# Varying an antibody Fv against ribosomal protein L19

The target is 50S ribosomal protein L19 from Candidatus Rokubacteria bacterium: MAKPKPEKKPATPATSRVLPMELKIGDRLVDETGEREVVGRPYTTAGGKNVRVRVQRIGEPGSRHLRTWGAHERISVKRTTAEEGKR

The starting Fv, with heavy (HC) and light (LC) chains each numbered sequentially: VH: EVQLVQSGAEVKKPGSSVKVSCKASGGIFSDSDISWVRQAPGQGLEWMGVIILLLGITNYAQKFQGRVTITADESTSTAYMELSSLRSEDTAVYYCARKSKNFAALLSWGQGTLVTVSS VL: NFMLTQPHSVSESPGKTVTISCTRSSGSIEDVVIQWYQQRPGSAPTTVIYEDDERLSGVPDRFSGSIDSSSNSASLTISGLKTEDEADYYCQSYDFSKIIFVFGGGTKLTVL

Structure prediction before any mutation:
């Protein structure tokens, strides 16, 4: 049973659309107001209808604030994978 | 940056209909939620409805249910609002405004379209 | 559904601080997000604050937004008031599940 070849260099972050409860710490959110990083685990409010997550502005440590979406929305996120295809 | 440009002012008689256009440029039109908001002279902002372009879904404020129709043409990046059975109290400036998928704010507003309903 | 209630008018002198309130009539203010818009006569509204307390790019830092859960309200605070701040101000919320936008009644700010 052979292991994969040595890891390649980090790839450019891939863009995907996810549900807000699928957000992970380190995910990057890009929109017309700039880029932010997810820094906390998502959680539901309003009886499960809304999702909140703590974010901060890229390059601005201590700029933590909350972002909110409907639980059913799909949002664009950039997620870096260090090794594509690693098994 | 998205810009929203609306059609010109209109004068209408009671009982007729008006259709206002809202052409978007810049950004991705299909990712937009386009809302329509009106403002009667000396009055506040009043939300009329929204079209969610990705899903093809519309939702209207209860006050306008049955009189308002919001549509879009993706090939021209244009949203439309049609208000029927016009009355004098429908005299207002009508705005379109865009919400992106990533947060709840109406960040881009059209310049407004004055609709005057008079006999 | 719910209403957002704002004072009809507020006034204050240049250099001072003014606060405009926005109270949710039913349900918790913490279950919605609040935006603030500025509107000058004859112009379309422009966004000042979004997501409760985030300033849009180009908005001076003397503008700030806040939430007070105990009074079930949001506030727009303008410090170092300038004559150019004279305008109408609207709060707005969005109900993600019902896909409904709600505007406050608006507040006329006079700078004397």
């Amino acid at each position: 049973m052979a292991k994969p070849k040595p890891e390649k260099k980090p790839a450019t972050p891939a863009t995907s659309r996810v549900l807000p409860m699928e957000l992970k710490i380190g995910d990057r959110l890009v929109d017309e107001t700039g880029e932010r990083e997810v820094v906390g685990r998502p959680y539901t409010t309003a009886g499960g209808k809304n999702v909140r997550v703590r974010v901060q502005r890229i390059g601005e440590p201590g700029s933590r604030h909350l972002r909110t979406w409907g639980a059913h929305e799909r949002i664009s996120v950039k997620r870096t994978t260090a090794e594509e295809g690693k098994r | 940056e998205v810009q929203l440009v609306q059609s010109g002012a209109e004068v209408k008689k009671p009982g007729s209909s008006v259709k206002v256009s809202c052409k978007a440029s810049g950004g991705i039109f299909s990712d937009s939620d386009i809302s329509w908001v009106r403002q009667a002279p000396g009055q506040g902002l009043e939300w009329m409805g929204v079209i969610i372009l990705l899903l093809g879904i519309t939702n209207y404020a209860q006050k306008f249910q049955g009189r308002v129709t919001i549509t879009a043409d993706e090939s021209t990046s244009t949203a439309y609002m049609e208000l029927s059975s016009l009355r004098s109290e429908d005299t207002a400036v009508y705005y379109c405004a865009r919400k992106s998928k990533n947060f709840a704010a109406l960040l881009s507003w059209g310049q407004g379209t004055l609709v005057t309903v008079s006999s | 559904n719910f209403m957002l209630t704002q004072p009809h008018s507020v006034s204050e002198s240049p250099g001072k601080t003014v606060t405009i309130s926005c109270t949710r009539s039913s349900g918790s203010i913490e279950d919605v997000v609040i935006q603030w818009y500025q509107q000058r006569p004859g112009s379309a509204p422009t966004t000042v604050i979004y997501e409760d307390d985030e300033r849009l790019s180009g908005v001076p830092d003397r503008f700030s937004g806040s939430i007070d859960s105990s009074s079930n309200s949001a506030s727009l605070t303008i410090s170092g008031l300038k004559t150019e701040d004279e305008a109408d101000y609207y709060c707005q919320s969005y109900d993600f599940s019902k896909i409904i936008f709600v505007f406050g009644g608006g507040t006329k700010l006079t700078v004397l």

All structures and binding effects here come from computation rather than experiment.

## LC Y50R

Problem: Framework residue LC Tyr50 hydrogen-bonds to target Thr33 and Arg36. Claim: the Y50R variant is a better predicted binder than the start. Agree or disagree?

Solution: Disagree; it is predicted to bind worse, so the start remains the working design. The arginine cannot be placed reliably. It probably forfeits tyrosine's bonds and brings positive charge near target Arg36.

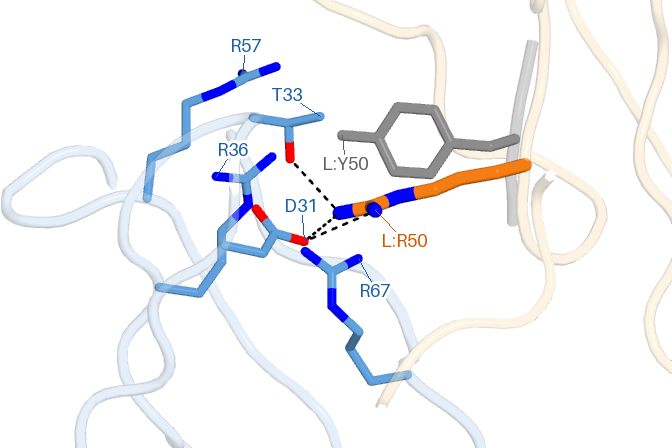
LC Y50R near target Thr33 and Arg36, with the old side chain gray, the new one orange and target residues blue. In every panel, a dashed line is a polar contact in that particular model; the text counts only contacts that most of the models share.

## HC F103N

Problem: HC Phe103, in CDR-H3, rests against target Asp31, Thr33 and Arg67. What happens to binding if we go with F103N?

Solution: Predicted binding improves, and the change is kept. Asparagine still meets target Arg67 and hydrogen-bonds to Asp31, while LC Glu54 gains a salt bridge to Arg67. These polar contacts may explain the gain in this setting.

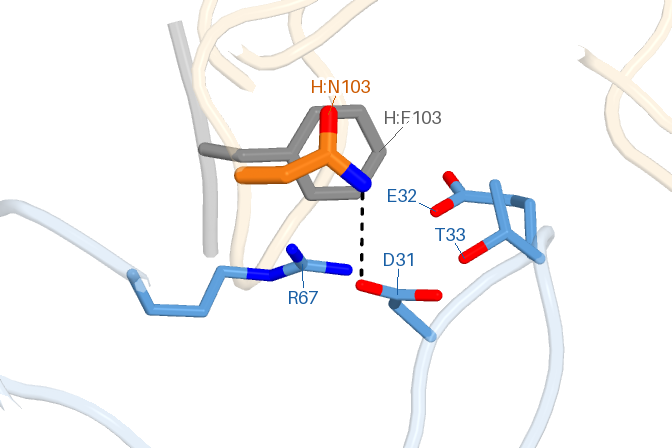
HC F103N with target Asp31, Thr33 and Arg67.

## HC S100P

Problem: HC Ser100, in CDR-H3, only grazes target Asp31 and Glu32. Does S100P affect binding?

Solution: It seems to: modelled binding improves, and proline joins the working design. Its ring settles against target Asp31, and its restricted backbone may steady the loop.

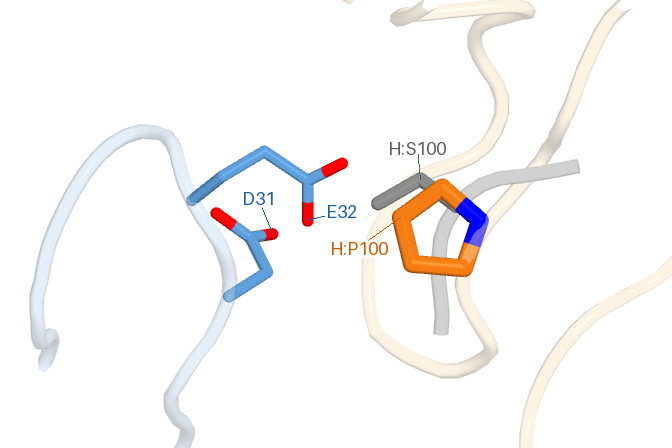
HC S100P with target Asp31 and Glu32.

## HC N102Y

Problem: HC Asn102, in CDR-H3, touches target Leu29 and makes hydrogen bonds with Val30, Ser76 and Arg67. Claim: N102Y binds better in prediction than the working design. Agree or disagree?

Solution: Disagree; it is predicted to bind far worse, so asparagine stays. Tyrosine reaches target Asp31, Ile75 and Ser76 but loses the Val30 bond, and HC Pro100 and Lys101 lose contacts too. The bulky ring may displace the loop.

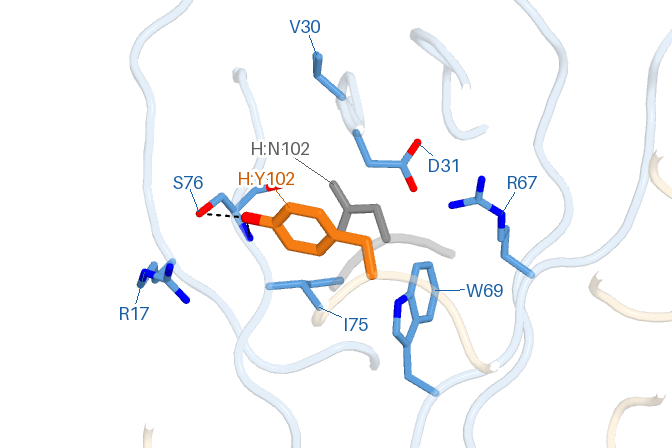
HC N102Y with target Val30, Asp31, Ile75 and Ser76.

## LC D52W

Problem: LC Asp52, in CDR-L2, brushes target Arg52. What happens to binding with D52W?

Solution: Nothing really; the prediction is roughly unchanged, and aspartate stays. Tryptophan lies against target Arg52 and Leu66, but the added surface may merely offset the loss of a complementary charge.

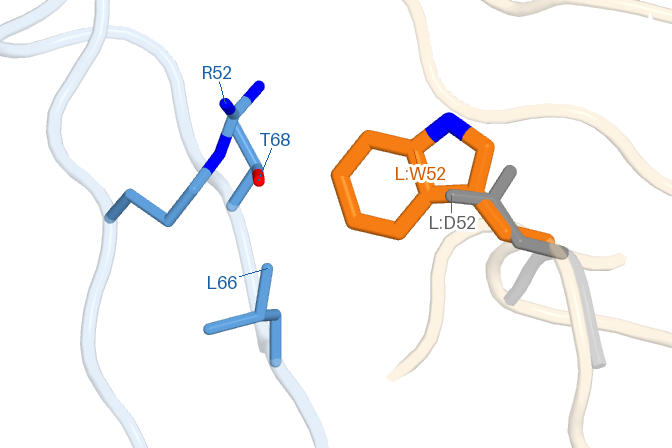
LC D52W with target Arg52, Leu66 and Thr68.

## HC P100R

Problem: HC Pro100 sits against target Asp31. Tell me whether P100R affects binding.

Solution: It seems to: predicted binding weakens, so proline remains. Arginine touches target Asp31 and Glu32 and bonds to the Val30 backbone, which HC Asn102 releases. HC Lys101 also ends up near the like charge of target Arg17. A rearranged loop may cost more than the new contacts repay.

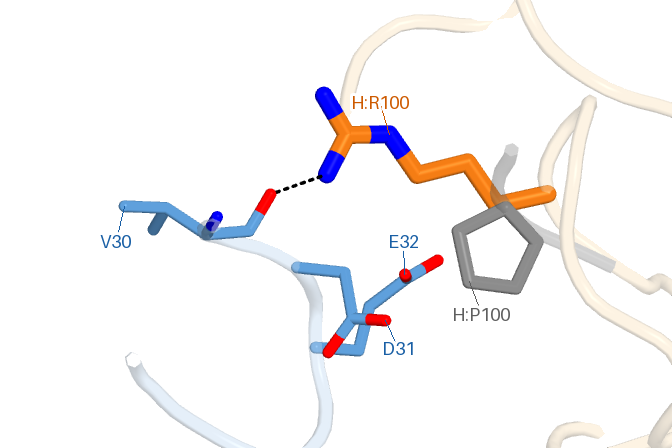
HC P100R with target Val30, Asp31 and Glu32.

## LC E51F

Problem: LC Glu51, in CDR-L2, forms a salt bridge with target Arg67. Claim: the E51F candidate is a better predicted binder than the working design. Agree or disagree?

Solution: Disagree; it is computed to be about equal, and glutamate stays. Phenylalanine leans on target Arg67, and contact between ring and arginine may make up for the lost salt bridge.

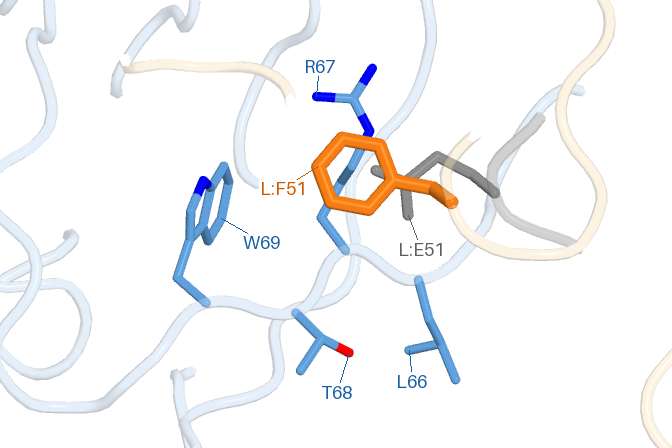
LC E51F with target Leu66, Arg67 and Thr68.

## LC F96Y

Problem: LC Phe96, in CDR-L3, nestles against target Asn50, Thr68 and Trp69. What happens if we go with F96Y?

Solution: Modelled binding gets weaker, so phenylalanine stays. Tyrosine bonds to the backbone of target Thr68 and reaches Gly70 and Glu73. However, HC Lys101 loses its bond to target Trp69, and LC Glu54 its salt bridge to Arg67. Accommodating the hydroxyl may disturb the wider fit.

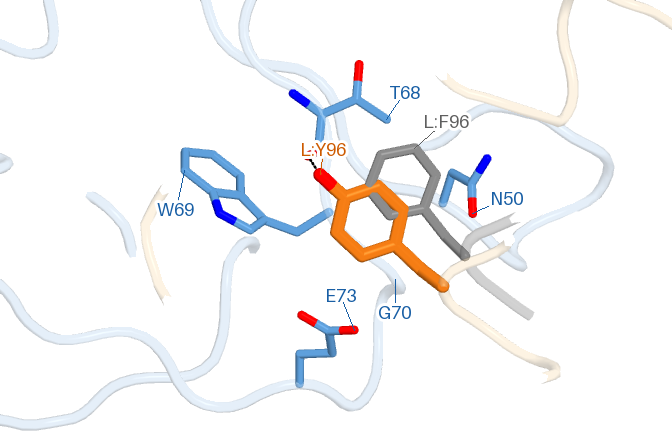
LC F96Y with target Asn50, Thr68, Trp69 and Glu73.

## HC N102G

Problem: The side chain of HC Asn102 hydrogen-bonds to the target backbone at Val30 and Ser76. Does N102G affect binding?

Solution: It seems to: predicted binding weakens, and the candidate is dropped. Glycine offers only backbone bonds, to target Arg67 and Trp69. Removing the side chain probably costs an anchor and loosens the loop.

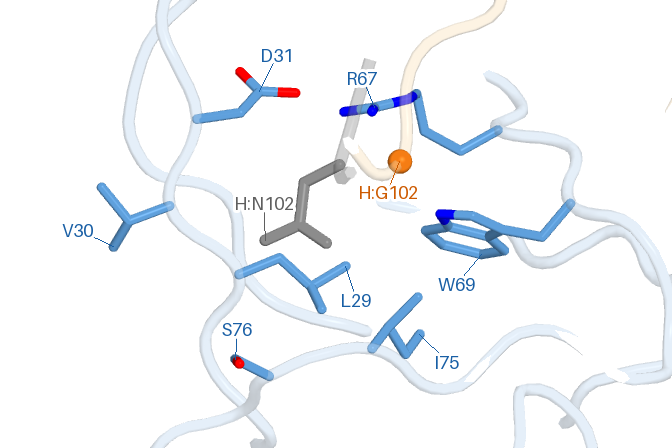
HC N102G with target Val30, Arg67, Trp69 and Ser76.

## LC V33G

Problem: LC Val33, in CDR-L1, scarcely meets target Arg52 and Thr68. Claim: V33G binds better in prediction than the working design. Agree or disagree?

Solution: Agree, it is predicted to bind better and is carried forward. Glycine makes just as little contact, but nearby LC Asp31 now touches target Thr45 and forms a backbone hydrogen bond with it. A smaller, more flexible residue may let the loop settle closer.

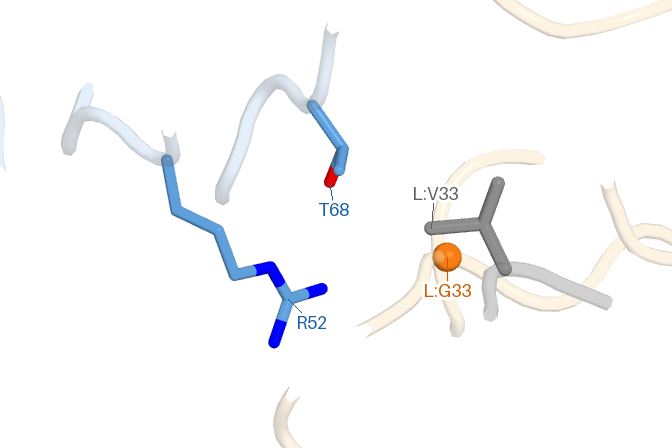
LC V33G with target Arg52 and Thr68.

## HC L54I

Problem: HC Leu54, in CDR-H2, lies against target Arg17. What happens to binding with L54I?

Solution: The prediction hardly moves, and leucine stays. Isoleucine makes the same contact, suggesting that either hydrophobic shape serves.

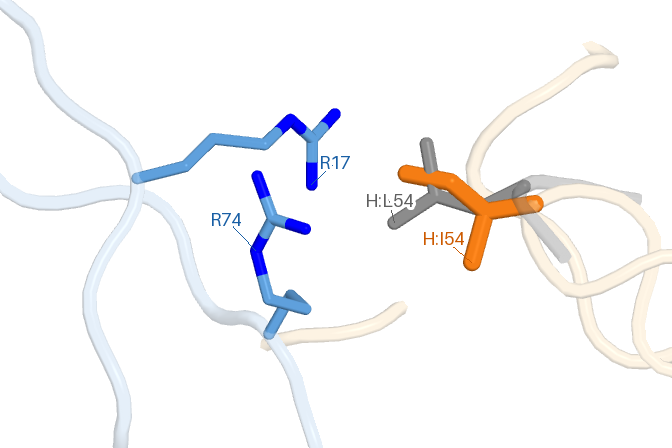
HC L54I with target Arg17 and Arg74.

## LC R55G

Problem: LC Arg55, in CDR-L2, has only marginal contact with target Arg57. Tell me whether R55G affects binding.

Solution: It doesn't appear to in the model, so arginine remains. Glycine is equally peripheral, and this side chain probably contributes little.

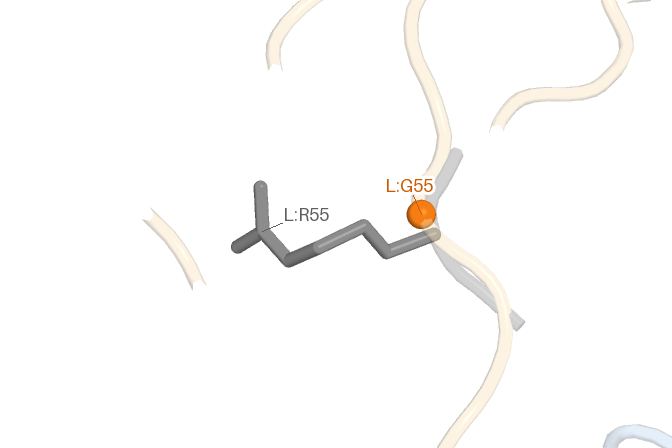
LC R55G, with no target residue close enough to draw.

## HC L55D + LC V32N

Problem: HC Leu55, in CDR-H2, has no lasting target contact, while the backbone of LC Val32, in CDR-L1, bonds to target Arg52. Claim: L55D + V32N is a better predicted binder than the working design. Agree or disagree?

Solution: Agree, predicted binding improves, and both changes are kept. HC Asp55 still has no settled partner, and LC Asn32 only skims target Asn50, Arg52 and Thr68. Hydrogen bonds appear elsewhere, including between LC Asp31 and the backbone of target Ala46. The benefit may be indirect, and neither change can be credited alone.

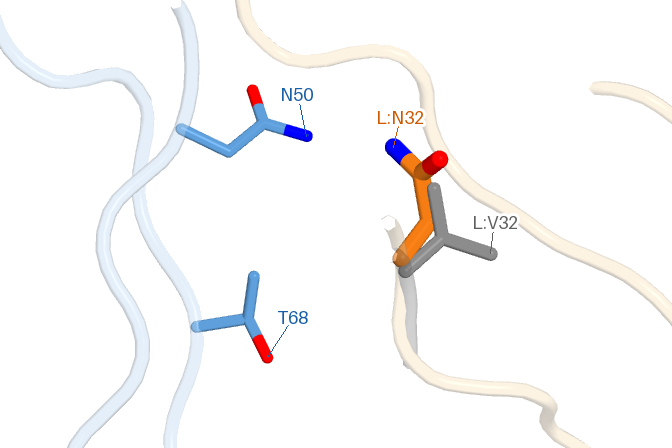
LC V32N with target Asn50 and Thr68.

## HC N103F

Problem: HC Asn103 touches and hydrogen-bonds to target Asp31. What happens if we return to phenylalanine with N103F?

Solution: Modelled binding improves, and the change is adopted. The ring covers target Asp31 and Thr33, while HC Asn102 trades its Val30 bond for bonds to Trp69 and Glu73. The opposite swap was favored earlier, so the preference here probably depends on the changes adopted in between.

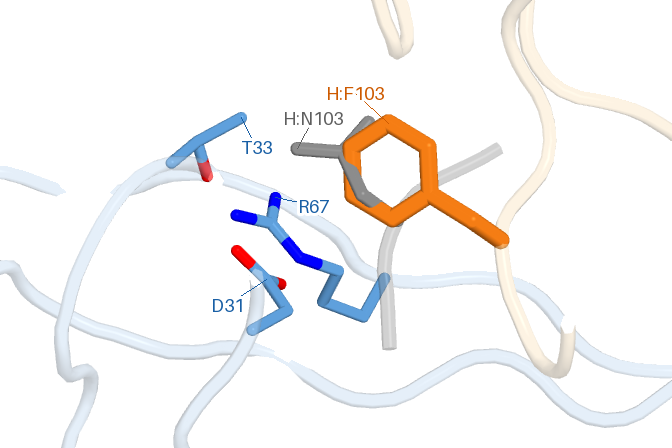
HC N103F with target Asp31, Thr33 and Arg67.

## HC L107P

Problem: HC Leu107, in CDR-H3, lightly brushes target Glu32 and Thr33. Does L107P affect binding?

Solution: It seems to: predicted binding weakens, so leucine stays. Proline hardly reaches target Glu32, and HC Asn102 loses its bond to the backbone of target Arg74. Proline may distort the base of the loop.

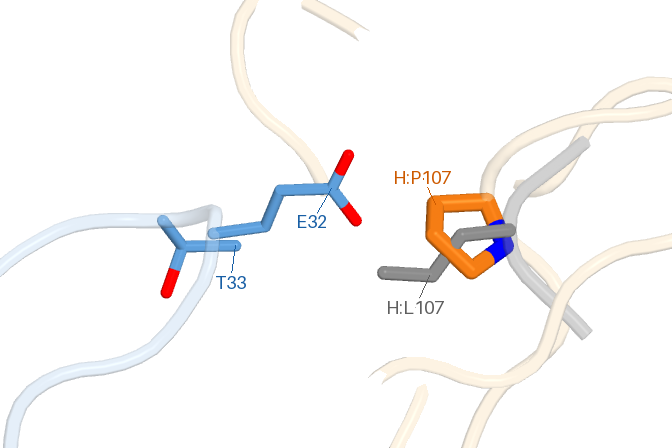
HC L107P with target Glu32 and Thr33.

## HC N102H + LC N32E

Problem: HC Asn102 now bonds to target Trp69, Glu73 and Arg74 and touches Ile75, while LC Asn32 grazes target Asn50 and Arg52. Claim: N102H + N32E binds better in prediction than the working design. Agree or disagree?

Solution: Disagree; it is computed to be about equal, and neither change is kept. Histidine preserves asparagine's contacts and adds a backbone bond to target Arg67, while glutamate bonds to target Asn50. Lost LC contacts with target Thr45 and Glu73 may cancel these gains, though the separate effects are unknown.

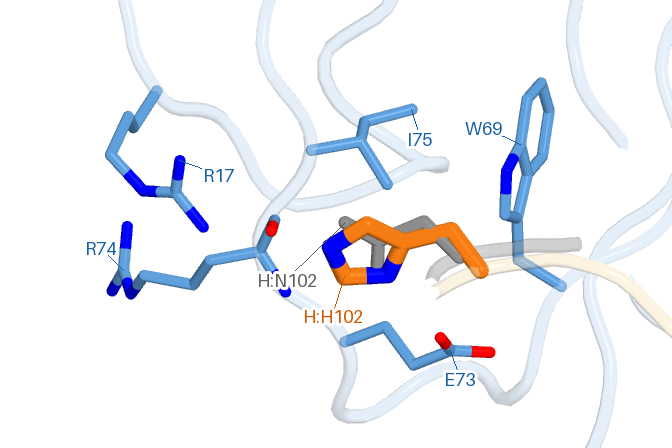
HC N102H with target Trp69, Glu73, Arg74 and Ile75.

## LC E54D

Problem: LC Glu54, in CDR-L2, forms salt bridges with target Arg36, Arg57 and Arg67 and touches His65. What happens to binding with E54D?

Solution: Nothing really, according to the prediction, so glutamate stays. Aspartate keeps the same partners, suggesting that charge matters more than length here.

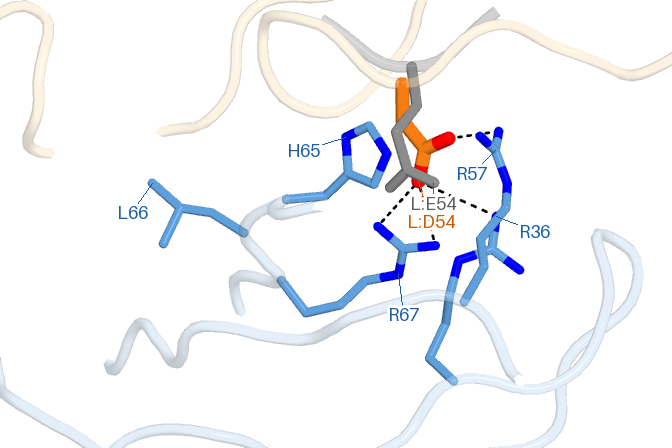
LC E54D with target Arg36, Arg57, His65 and Arg67.

## What this target wants

The best design overall carries HC L55D + HC S100P + LC V32N + LC V33G and is predicted to bind far better than the start, with a confidently modelled interface.

Its sequence: VH: EVQLVQSGAEVKKPGSSVKVSCKASGGIFSDSDISWVRQAPGQGLEWMGVIILLDGITNYAQKFQGRVTITADESTSTAYMELSSLRSEDTAVYYCARKPKNFAALLSWGQGTLVTVSS VL: NFMLTQPHSVSESPGKTVTISCTRSSGSIEDNGIQWYQQRPGSAPTTVIYEDDERLSGVPDRFSGSIDSSSNSASLTISGLKTEDEADYYCQSYDFSKIIFVFGGGTKLTVL

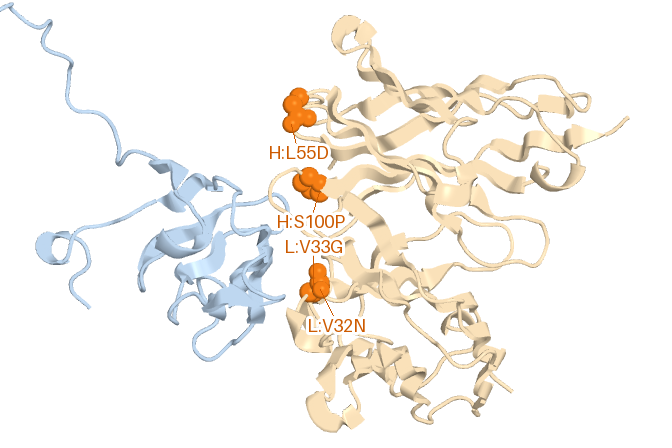
The final complex, with the target pale blue, the binder pale orange and side chains that differ from the start as orange spheres.

The predictions favor an acidic CDR-L2 facing the target's arginines. LC Glu54 meets Arg36, Arg57 and Arg67, and aspartate does as well there. LC Glu51 and Asp52 pair with target Arg52, though each tolerated an aromatic replacement. LC Tyr50 is preferred for bonding to target Thr33 and Arg36, and LC Phe96 for covering the stretch around Trp69. Glycine suits LC position 33, perhaps by helping its neighbors fit.

In CDR-H3, HC Arg98 pairs with target Glu32. The models favor proline at HC position 100 and a moderately sized polar residue at 102 that can bond to the target backbone. Phenylalanine is preferred at HC position 103 in the final setting, but that choice depends on its surroundings.

The predictions argue against arginine at LC 50 or HC 100, tyrosine at LC 96, tyrosine or glycine at HC 102, and proline at HC 107. They also favor judging a change by the whole interface, since new contacts at one residue often come with losses at others.